# Side-chain swaps in a minibinder against a phage head closure protein

The target is a phage head closure protein from Hymenobacter.

Target sequence: MAVRAGQFREQIQLVFPSEAVSDGVGGWITSGEGRKVLVWARIQQLKGSQLLALGKEISSEVFRIYTRFSPTLLTADRLIWGNKDMKITSMTTDERRTEITIYATNGN

Starting binder sequence: HQNFEFLEDWSDEIIAEQAYYGLRWYIKRGNEEEAERIAEAANAKQLVLVAEFIDDEEVKEPVLRIIRRVLRRKARRGQ

A model of the two together, with the target as the first chain:
């Protein structure tokens, strides 16, 4: 389902994996913390039956996030929303629109 | 504190839309400094498109004011 533009009210950060760079002597080092990009999105917390369908406990914190599609998003591995640092577990896209749906979990 | 940048494979229209959401977010929170940093991250073509996305009268005047300020600055830099 397409999200109406006025519903993109939440600020999130997408976090991408740290890149390895040459150290100039034939080795590789991380270039620091991973790239972060601010994006505005709509966020829903999943409910009981939706959690059970995913094999999660009802007390789990799982979120569905909608934003504009970008192929670059496929490489993001974490999502920060307020004080929640979440792991991205999957993504789906609506081919009729420029939107993407991201699923992310908070906690272990 | 974080540098803002748009996703590089977004169209101009999507970038303008996201820029508007960022401007609205920060203006409503009284942070025009950060709103201006978001506008600076867009190019002039994208900033012109931002006006098409304004959907909240409370932010219309400050959005347009910030966009005009940034466009003038970019014009001085030859952008």
């Amino acid at each position: 389902m397409a999200v109406r533009a006025g519903q993109f009210r939440e600020q999130i950060q997408l976090v991408f994996p740290s890149e390895a760079v040459s150290d100039g002597v034939g080795g590789w080092i991380t270039s620091g913390e991973g790239r972060k990009v601010l994006v505005w999105a709509r966020i829903q917390q999943l409910k009981g039956s939706q959690l059970l369908a995913l094999g999660k406990e009802i007390s789990s914190e799982v979120f569905r996030i909608y934003t504009r599609f970008s192929p670059t998003l496929l490489t993001a591995d974490r999502l920060i929303w307020g004080n929640k640092d979440m792991k991205i577990t999957s993504m789906t896209t609506d081919e009729r629109r420029t939107e993407i749906t991201i699923y992310a979990t908070n906690g272990n | 504190h974080q540098n803002f940048e748009f996703l590089e494979d977004w169209s101009d229209e999507i970038i303008a839309e996201q820029a508007y959401y960022g401007l609205r977010w920060y203006i409503k929170r009284g942070n025009e400094e950060e709103a201006e940093r978001i506008a600076e991250a867009a190019n002039a073509k994208q900033l012109v498109l931002v006006a098409e996305f304004i959907d909240d009268e409370e932010v219309k005047e400050p959005v347009l004011r910030i966009i005009r300020r940034v466009l003038r600055r970019k014009a001085r830099r030859g952008q």

All structures and binding outcomes described here are computed predictions, untested by experiment.

## E to K at position 17

The first step reverses the charge of E17, which sits in the binder's first helix and forms a salt bridge with target R68. The swap is predicted to weaken binding severely, and the starting design remains the current lead. No reliable bound arrangement emerges, probably because lysine replaces an attraction to the arginine with a repulsion.

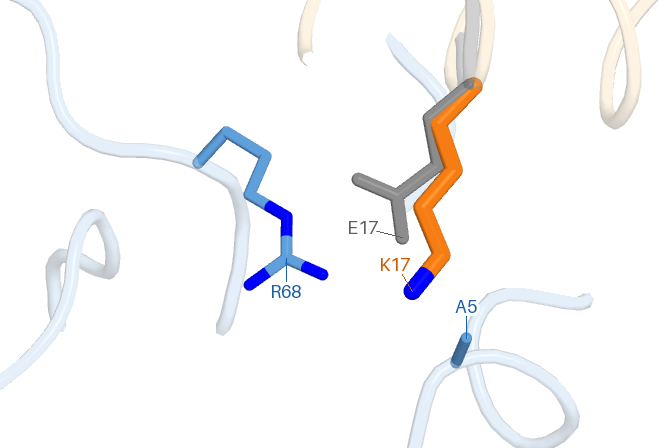
E to K at position 17, overlaid on the earlier design's pose, with the old side chain in gray, the new one in orange, and target A5 and R68 in blue. Dashes in these pictures mark polar contacts in a single prediction; a bond that most other predictions lack is treated as absent in the text.

## I to L at position 14 and D to S at position 55

Binder I14, in the first helix, rests against target R68, while the binder loop residue D55 has no consistent partner. The double swap scores far below the current lead and cannot be placed on the target with confidence. Leucine branches differently from isoleucine and may fit the arginine less well, although the serine could also be responsible.

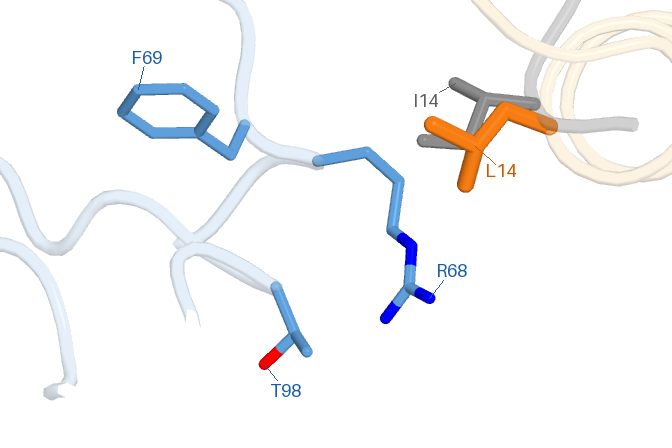
I to L at position 14, with target R68, F69 and T98.

## E to F at position 5

E5, in the binder's N-terminal loop, forms a salt bridge with target R35. Replacing it with phenylalanine is predicted to strengthen binding, and this variant becomes the current lead.

F5 gives up the salt bridge to lie against target L38 and W40. Binder F4 trades its packing against target L38 for a backbone-to-backbone hydrogen bond with that residue, while binder L7 and W10 gain contacts with target F16 and S70, respectively. Covering a nonpolar patch is probably worth more here than a charge pair that competes with water.

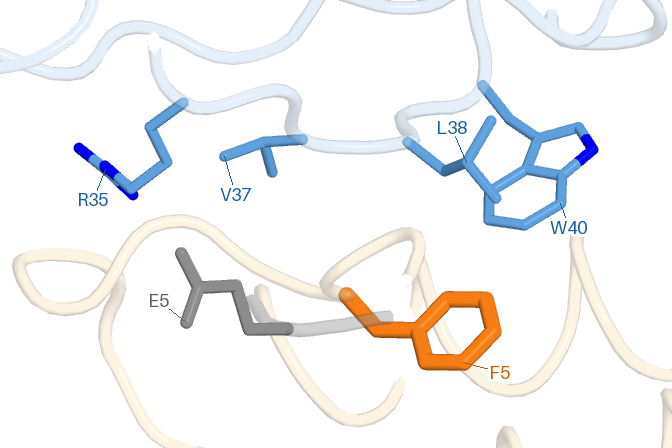
E to F at position 5, with target R35, V37, L38 and W40.

## L to N at position 7

In the same loop, binder L7 nestles among target F16, V37, S70 and L73. Asparagine here is predicted to diminish binding sharply, leaving no dependable model of the complex. The two side chains are similar in size, so the likely difficulty is placing a polar amide in largely hydrophobic surroundings.

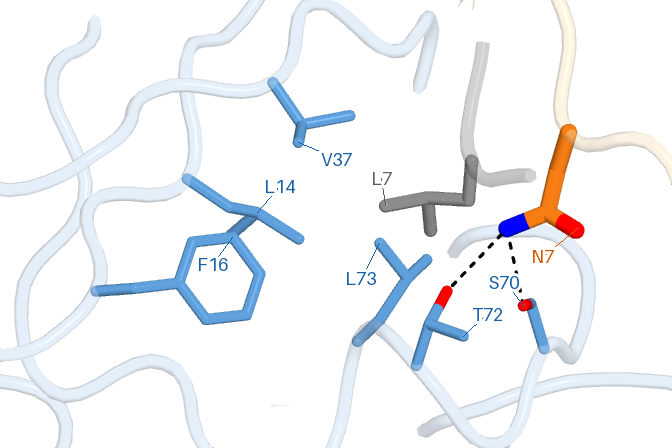
L to N at position 7, among target L14, F16, V37, S70, T72 and L73.

## F to W at position 5

This step enlarges the binder ring that lies against target L38 and W40. The tryptophan variant scores far below the current lead, and its position on the target is uncertain. Aromatic character alone seems insufficient, perhaps because the larger indole cannot fit where the phenyl ring does.

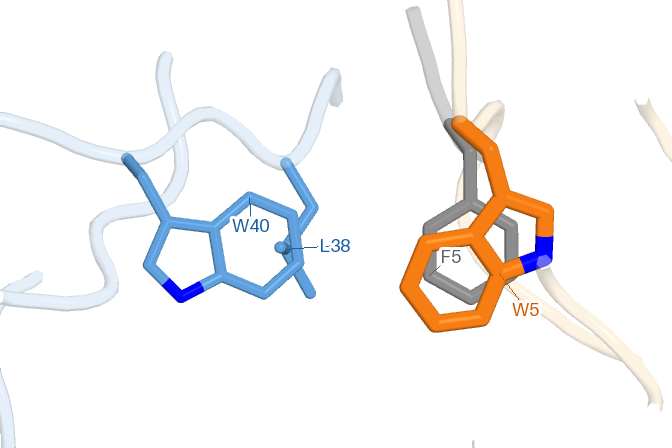
F to W at position 5, beside target L38 and W40.

## Q to K at position 18

Q18, in the binder's first helix, leans on target W40 and hydrogen-bonds to its backbone. With lysine in its place, binding is predicted to weaken greatly, and no trustworthy pose is found. Glutamine's neutral amide can both donate and accept hydrogen bonds. Lysine can only donate, and it may also bring an unwelcome positive charge near target R68.

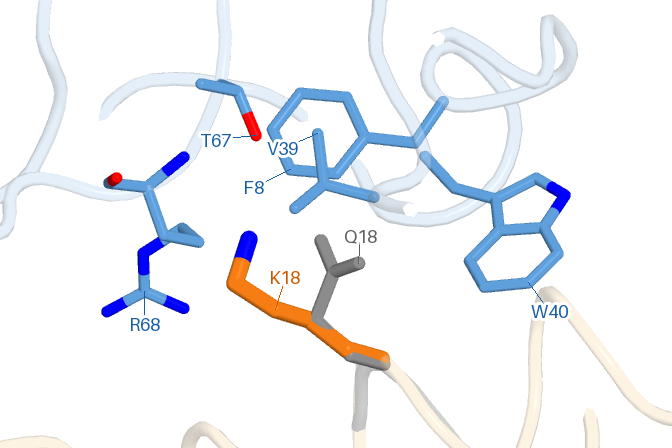
Q to K at position 18, overlaid on the earlier design's pose, with target F8, V39, W40, T67 and R68.

## E to S at position 8 and I to E at position 14

Binder E8 forms a salt bridge from the N-terminal loop to target R35, and binder I14 lies against target R68. Together the swaps score far below the current lead, with no well-defined complex. Although a glutamate might be expected to pair with R68, any such benefit appears to be outweighed. The cost could come from the lost salt bridge, the lost nonpolar contact or both.

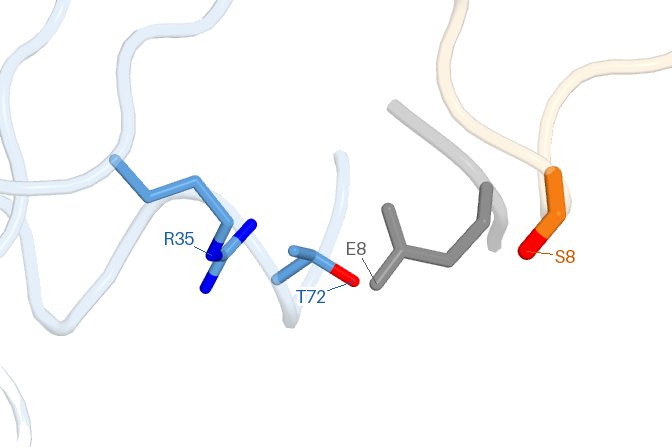
E to S at position 8, with target R35 and T72.

## W to I at position 10 and Y to F at position 21

The binder loop residue W10 contacts target V39, R68 and S70 and hydrogen-bonds to the backbone of target F69. Binder Y21, in the first helix, touches target A5, F8 and W40. Swapping both is predicted to diminish binding greatly, and the binder has no convincing placement. Isoleucine removes a broad ring and its hydrogen-bond donor, whereas phenylalanine removes only a hydroxyl. Position 10 is therefore the likelier cause, though the pair cannot establish this.

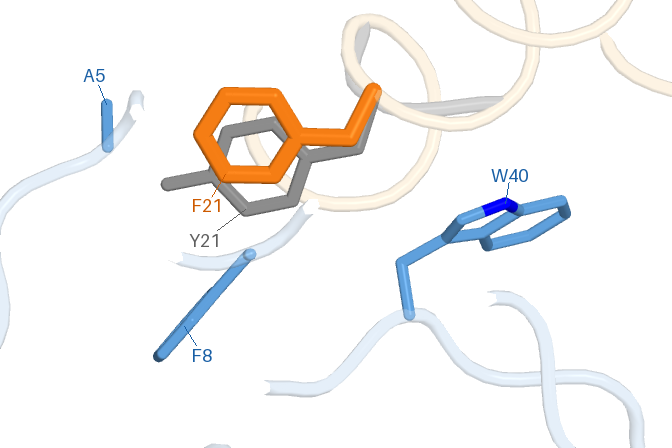
Y to F at position 21, overlaid on the earlier design's pose, with target A5, F8 and W40.

## Y to V at position 21 and R to K at position 24

Both swaps fall in the binder's first helix, where Y21 meets target A5, F8 and W40, and R24 hydrogen-bonds to the backbone of target F8. The variant scores about level with the current lead and is not carried forward.

V21 still reaches target F8 and W40, while K24 only grazes target G6. Binder F6 gains a backbone hydrogen bond with target L38, and binder D9 loses its contact with target P71. Valine may preserve enough nonpolar contact in this setting, with the new hydrogen bond perhaps offsetting the losses.

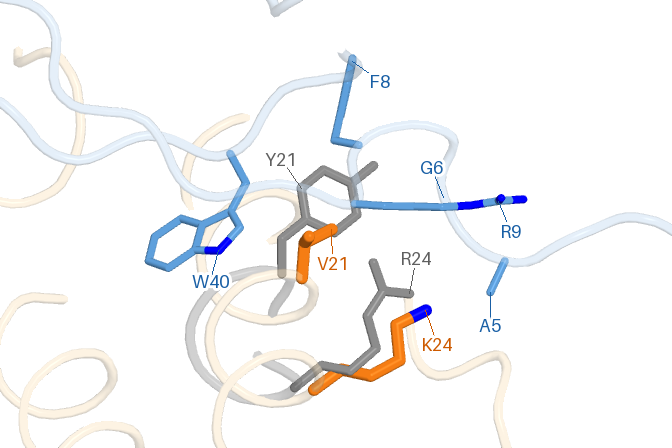
Y to V at position 21 and R to K at position 24, with target A5, G6, F8, R9 and W40.

## D to K at position 9 and E to L at position 17

The binder loop residue D9 hydrogen-bonds to target S70 and T72, including the latter's backbone, and touches target P71. Binder E17 pairs with target R68. Replacing both acids is predicted to weaken binding drastically, and the bound geometry is unresolved. Lysine cannot accept hydrogen bonds as aspartate does, and leucine cannot form a salt bridge, so either swap could explain the result.

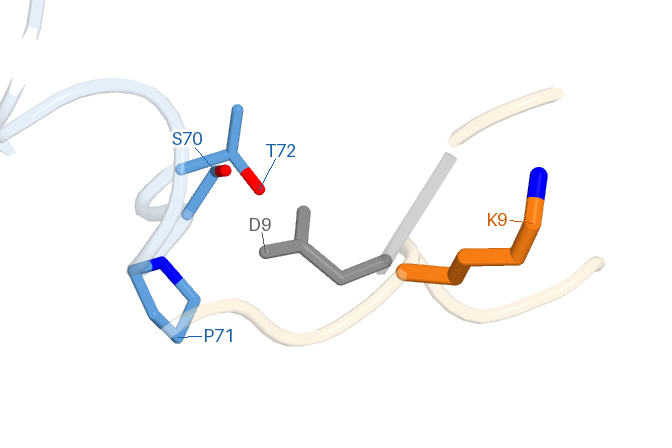
D to K at position 9, overlaid on the earlier design's pose, with target S70, P71 and T72.

## F to I at position 5

Here a branched aliphatic side chain replaces the binder ring that covers target L38 and W40. The design scores far below the current lead.

I5 makes only glancing contact with target L38. Further along the loop, binder L7 loses target F16, binder D9 loses its hydrogen bond to the backbone of target T72, and binder W10 loses target S70. Since glutamate, tryptophan and isoleucine all fare worse, phenylalanine's particular reach and flat shape probably help to seat this loop.

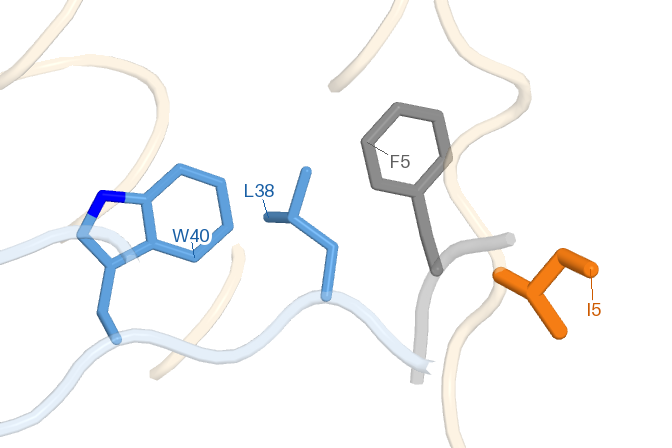
F to I at position 5, beside target L38 and W40.

## E to Q at position 17

Glutamine keeps roughly the shape of binder E17 but lacks the charge that pairs with target R68. This swap is predicted to diminish binding steeply and yields no reliable pose. Together with the lysine and leucine variants, it suggests that the negative charge itself matters at this position.

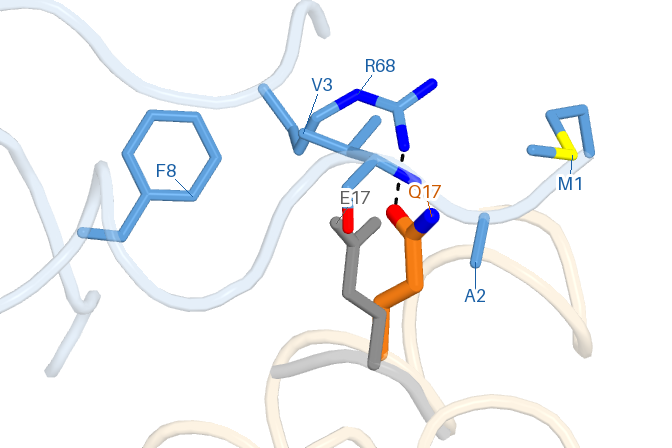
E to Q at position 17, with target M1, A2, V3, F8 and R68.

## W to Y at position 10 and G to M at position 22

Binder W10 lies against target V39, R68 and S70 and bonds to the backbone of target F69. Binder G22, in the first helix, just brushes target W40. The pair of swaps scores far below the current lead, without a credible bound structure. Tyrosine may fail to reproduce the indole's hydrogen-bond geometry, or methionine may crowd the space that glycine leaves beside W40. The two effects cannot be separated.

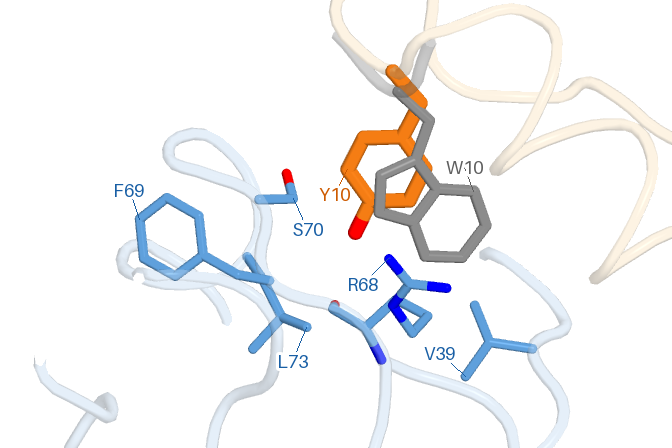
W to Y at position 10, overlaid on the earlier design's pose, with target V39, R68, F69, S70 and L73.

## Q to E at position 2 and D to E at position 55

Both positions lie in binder loops. Q2 makes no lasting contact, and D55 only skims target A5 and G6. The combination is predicted to boost binding, and both swaps pass into the current lead.

E2 remains without a partner, but E55 forms a salt bridge with target R9. Binder E17 now touches target F8 and hydrogen-bonds to the backbone of target G6, and binder Q18 gains a hydrogen bond to target T67. In exchange, binder W10 loses target S70, and binder R24 loses its bond to the backbone of target F8. Glutamate's extra methylene plausibly brings the charge at position 55 within reach of R9, though a contribution from E2 cannot be excluded.

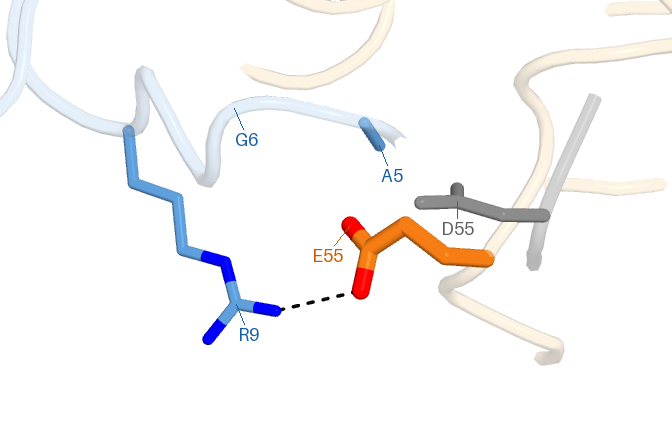
D to E at position 55, with target A5, G6 and R9.

## R to E at position 76

This step reverses the charge of R76, a residue in the binder's fourth helix with no regular target contact. Predicted binding is essentially unchanged, and the current lead keeps its arginine. The glutamate finds no partner either, so distance from the interface probably explains the tolerance.

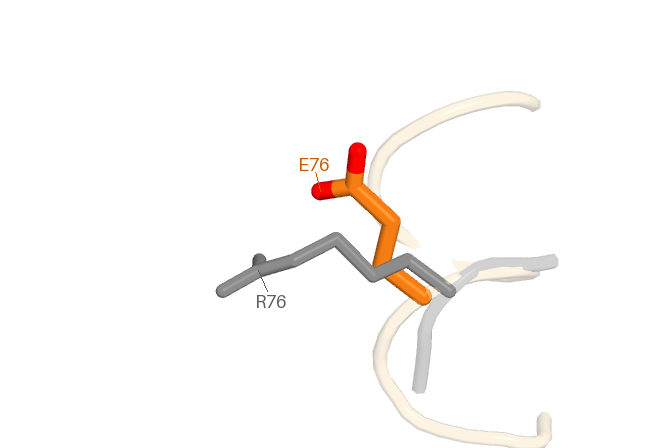
R to E at position 76, with no target residue near enough to be drawn.

## E to D at position 52 and E to D at position 55

Two binder acids are each shortened by one carbon: E52, in the third helix, which lightly touches target M1, and E55, which pairs with target R9. Binding is predicted to weaken markedly.

D52 has no stable contact, and D55 returns to skimming target A5 and G6 without the salt bridge. Binder E17 loses target G6 and F8, and binder Q18 loses target T67, although binder D9 gains packing against target S70. These earlier gains disappear even with E2 present, which supports a role for side-chain length at position 55. The swap at position 52 may still share the cost.

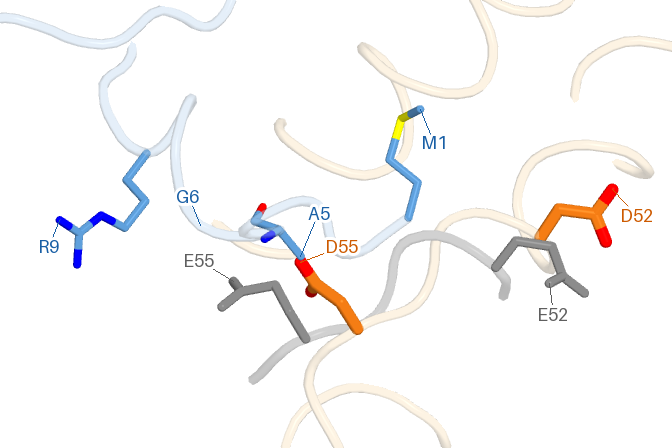
E to D at positions 55 and 52, with target M1, A5, G6 and R9.

## L to V at position 7 and D to N at position 9

In the current lead, binder L7 contacts target V37, S70 and L73, while binder D9 hydrogen-bonds to target S70 and T72 and rests on target P71. The variant scores on a par with the current lead, which is retained.

V7 keeps target V37 and L73, N9 sits only loosely against the aspartate's three partners, and the backbone of binder E8 gains a hydrogen bond to target S70. Unlike asparagine at position 7, valine preserves hydrophobic contact, and the new bond may compensate for the looser fit at position 9.

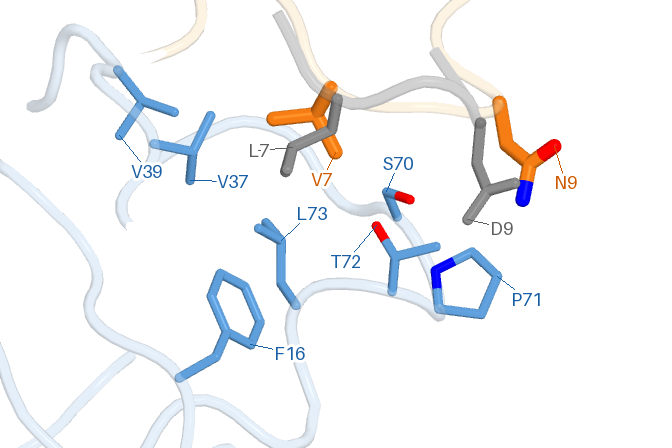
L to V at position 7 and D to N at position 9, with target F16, V37, V39, S70, P71, T72 and L73.

## W to Y at position 25

W25, in the binder's first helix, spreads across target E10, Q11 and W40. Tyrosine at this site is predicted to diminish binding substantially.

Y25 reaches only target Q11. Binder N3, F5 and E17 lose contacts with target Q13, W40 and G6, respectively, and binder K28 comes near the like charge of target R9. Binder L7 gains a contact with target T72, and binder R24 a bond to the backbone of target F8, but these apparently do not compensate. The broad indole may help to orient the whole helix.

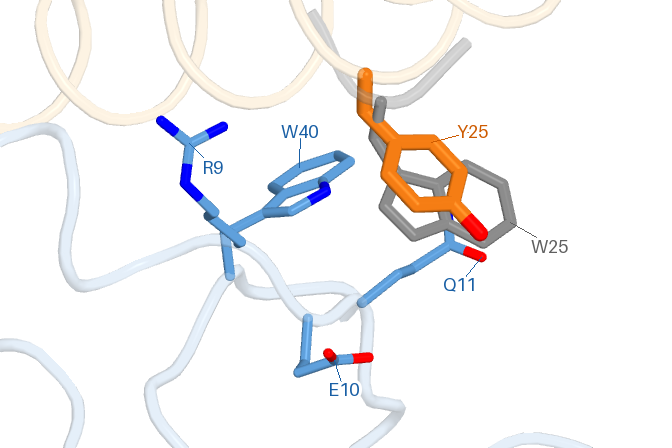
W to Y at position 25, with target R9, E10, Q11 and W40.

## Y to L at position 21

Binder Y21 now contacts target A5, Q7, F8, R9 and W40 and hydrogen-bonds to the backbone of Q7. The leucine variant scores far below the current lead.

L21 retains only target A5, F8 and W40. Binder E17 loses target G6 and F8, and binder Q18 loses target T67, while binder R24 regains its bond to the backbone of target F8 and binder E55 touches target G6. Valine is tolerated at this position earlier, but alongside a second swap and in a design where tyrosine is less engaged. The ring and hydroxyl seem to matter more once they also reach target Q7 and R9.

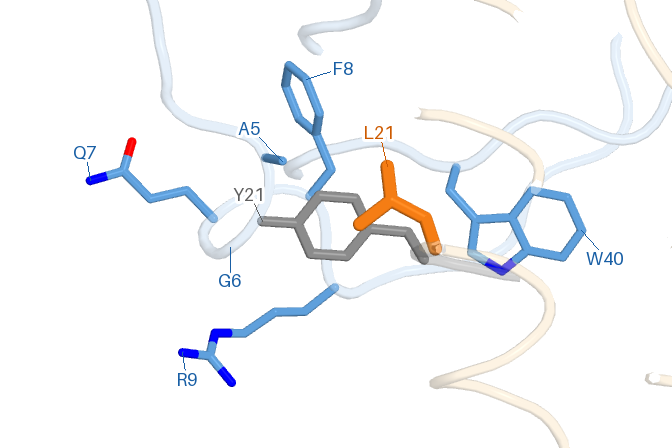
Y to L at position 21, with target A5, G6, Q7, F8, R9 and W40.

## The resulting design and what the target favors

The best design carries Q to E at position 2, E to F at position 5 and D to E at position 55. It scores far above the starting binder, and its interface is predicted with confidence.

Final binder sequence: HENFFFLEDWSDEIIAEQAYYGLRWYIKRGNEEEAERIAEAANAKQLVLVAEFIEDEEVKEPVLRIIRRVLRRKARRGQ

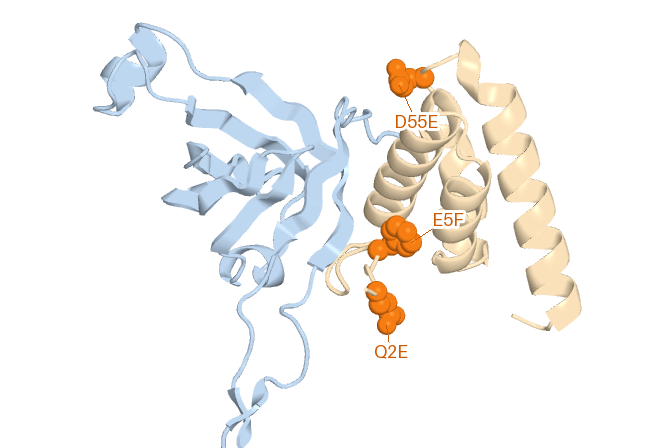
The whole final complex, with the target in pale blue, the binder in pale orange and the side chains that differ from the start as orange spheres.

The predictions favor an interface carried by the binder's N-terminal loop and first helix. In the loop, the backbone of F4 bonds to target K36 and L38, and position 5 does best with phenylalanine against target L38 and W40. Position 7 calls for a nonpolar side chain facing target V37 and L73. Binder E8, D9, W10 and I14 are sensible to keep, although all are changed only in pairs, and asparagine at position 9 is tolerated alongside valine at position 7.

Along the helix, the predictions favor a negative charge at position 17 for target R68, glutamine at position 18 for target T67 and the backbone of target W40, and tryptophan at position 25 across target E10, Q11 and W40. Tyrosine suits position 21 in the final setting. Beyond the helix, position 55 appears to need an acid long enough to reach target R9.

The swaps to avoid, by these predictions, are those that neutralize or reverse the charge at position 17, put lysine at position 18, make position 7 polar, shrink the ring at position 25, place leucine at position 21, or exchange the phenylalanine at position 5 for a bulkier or branched side chain.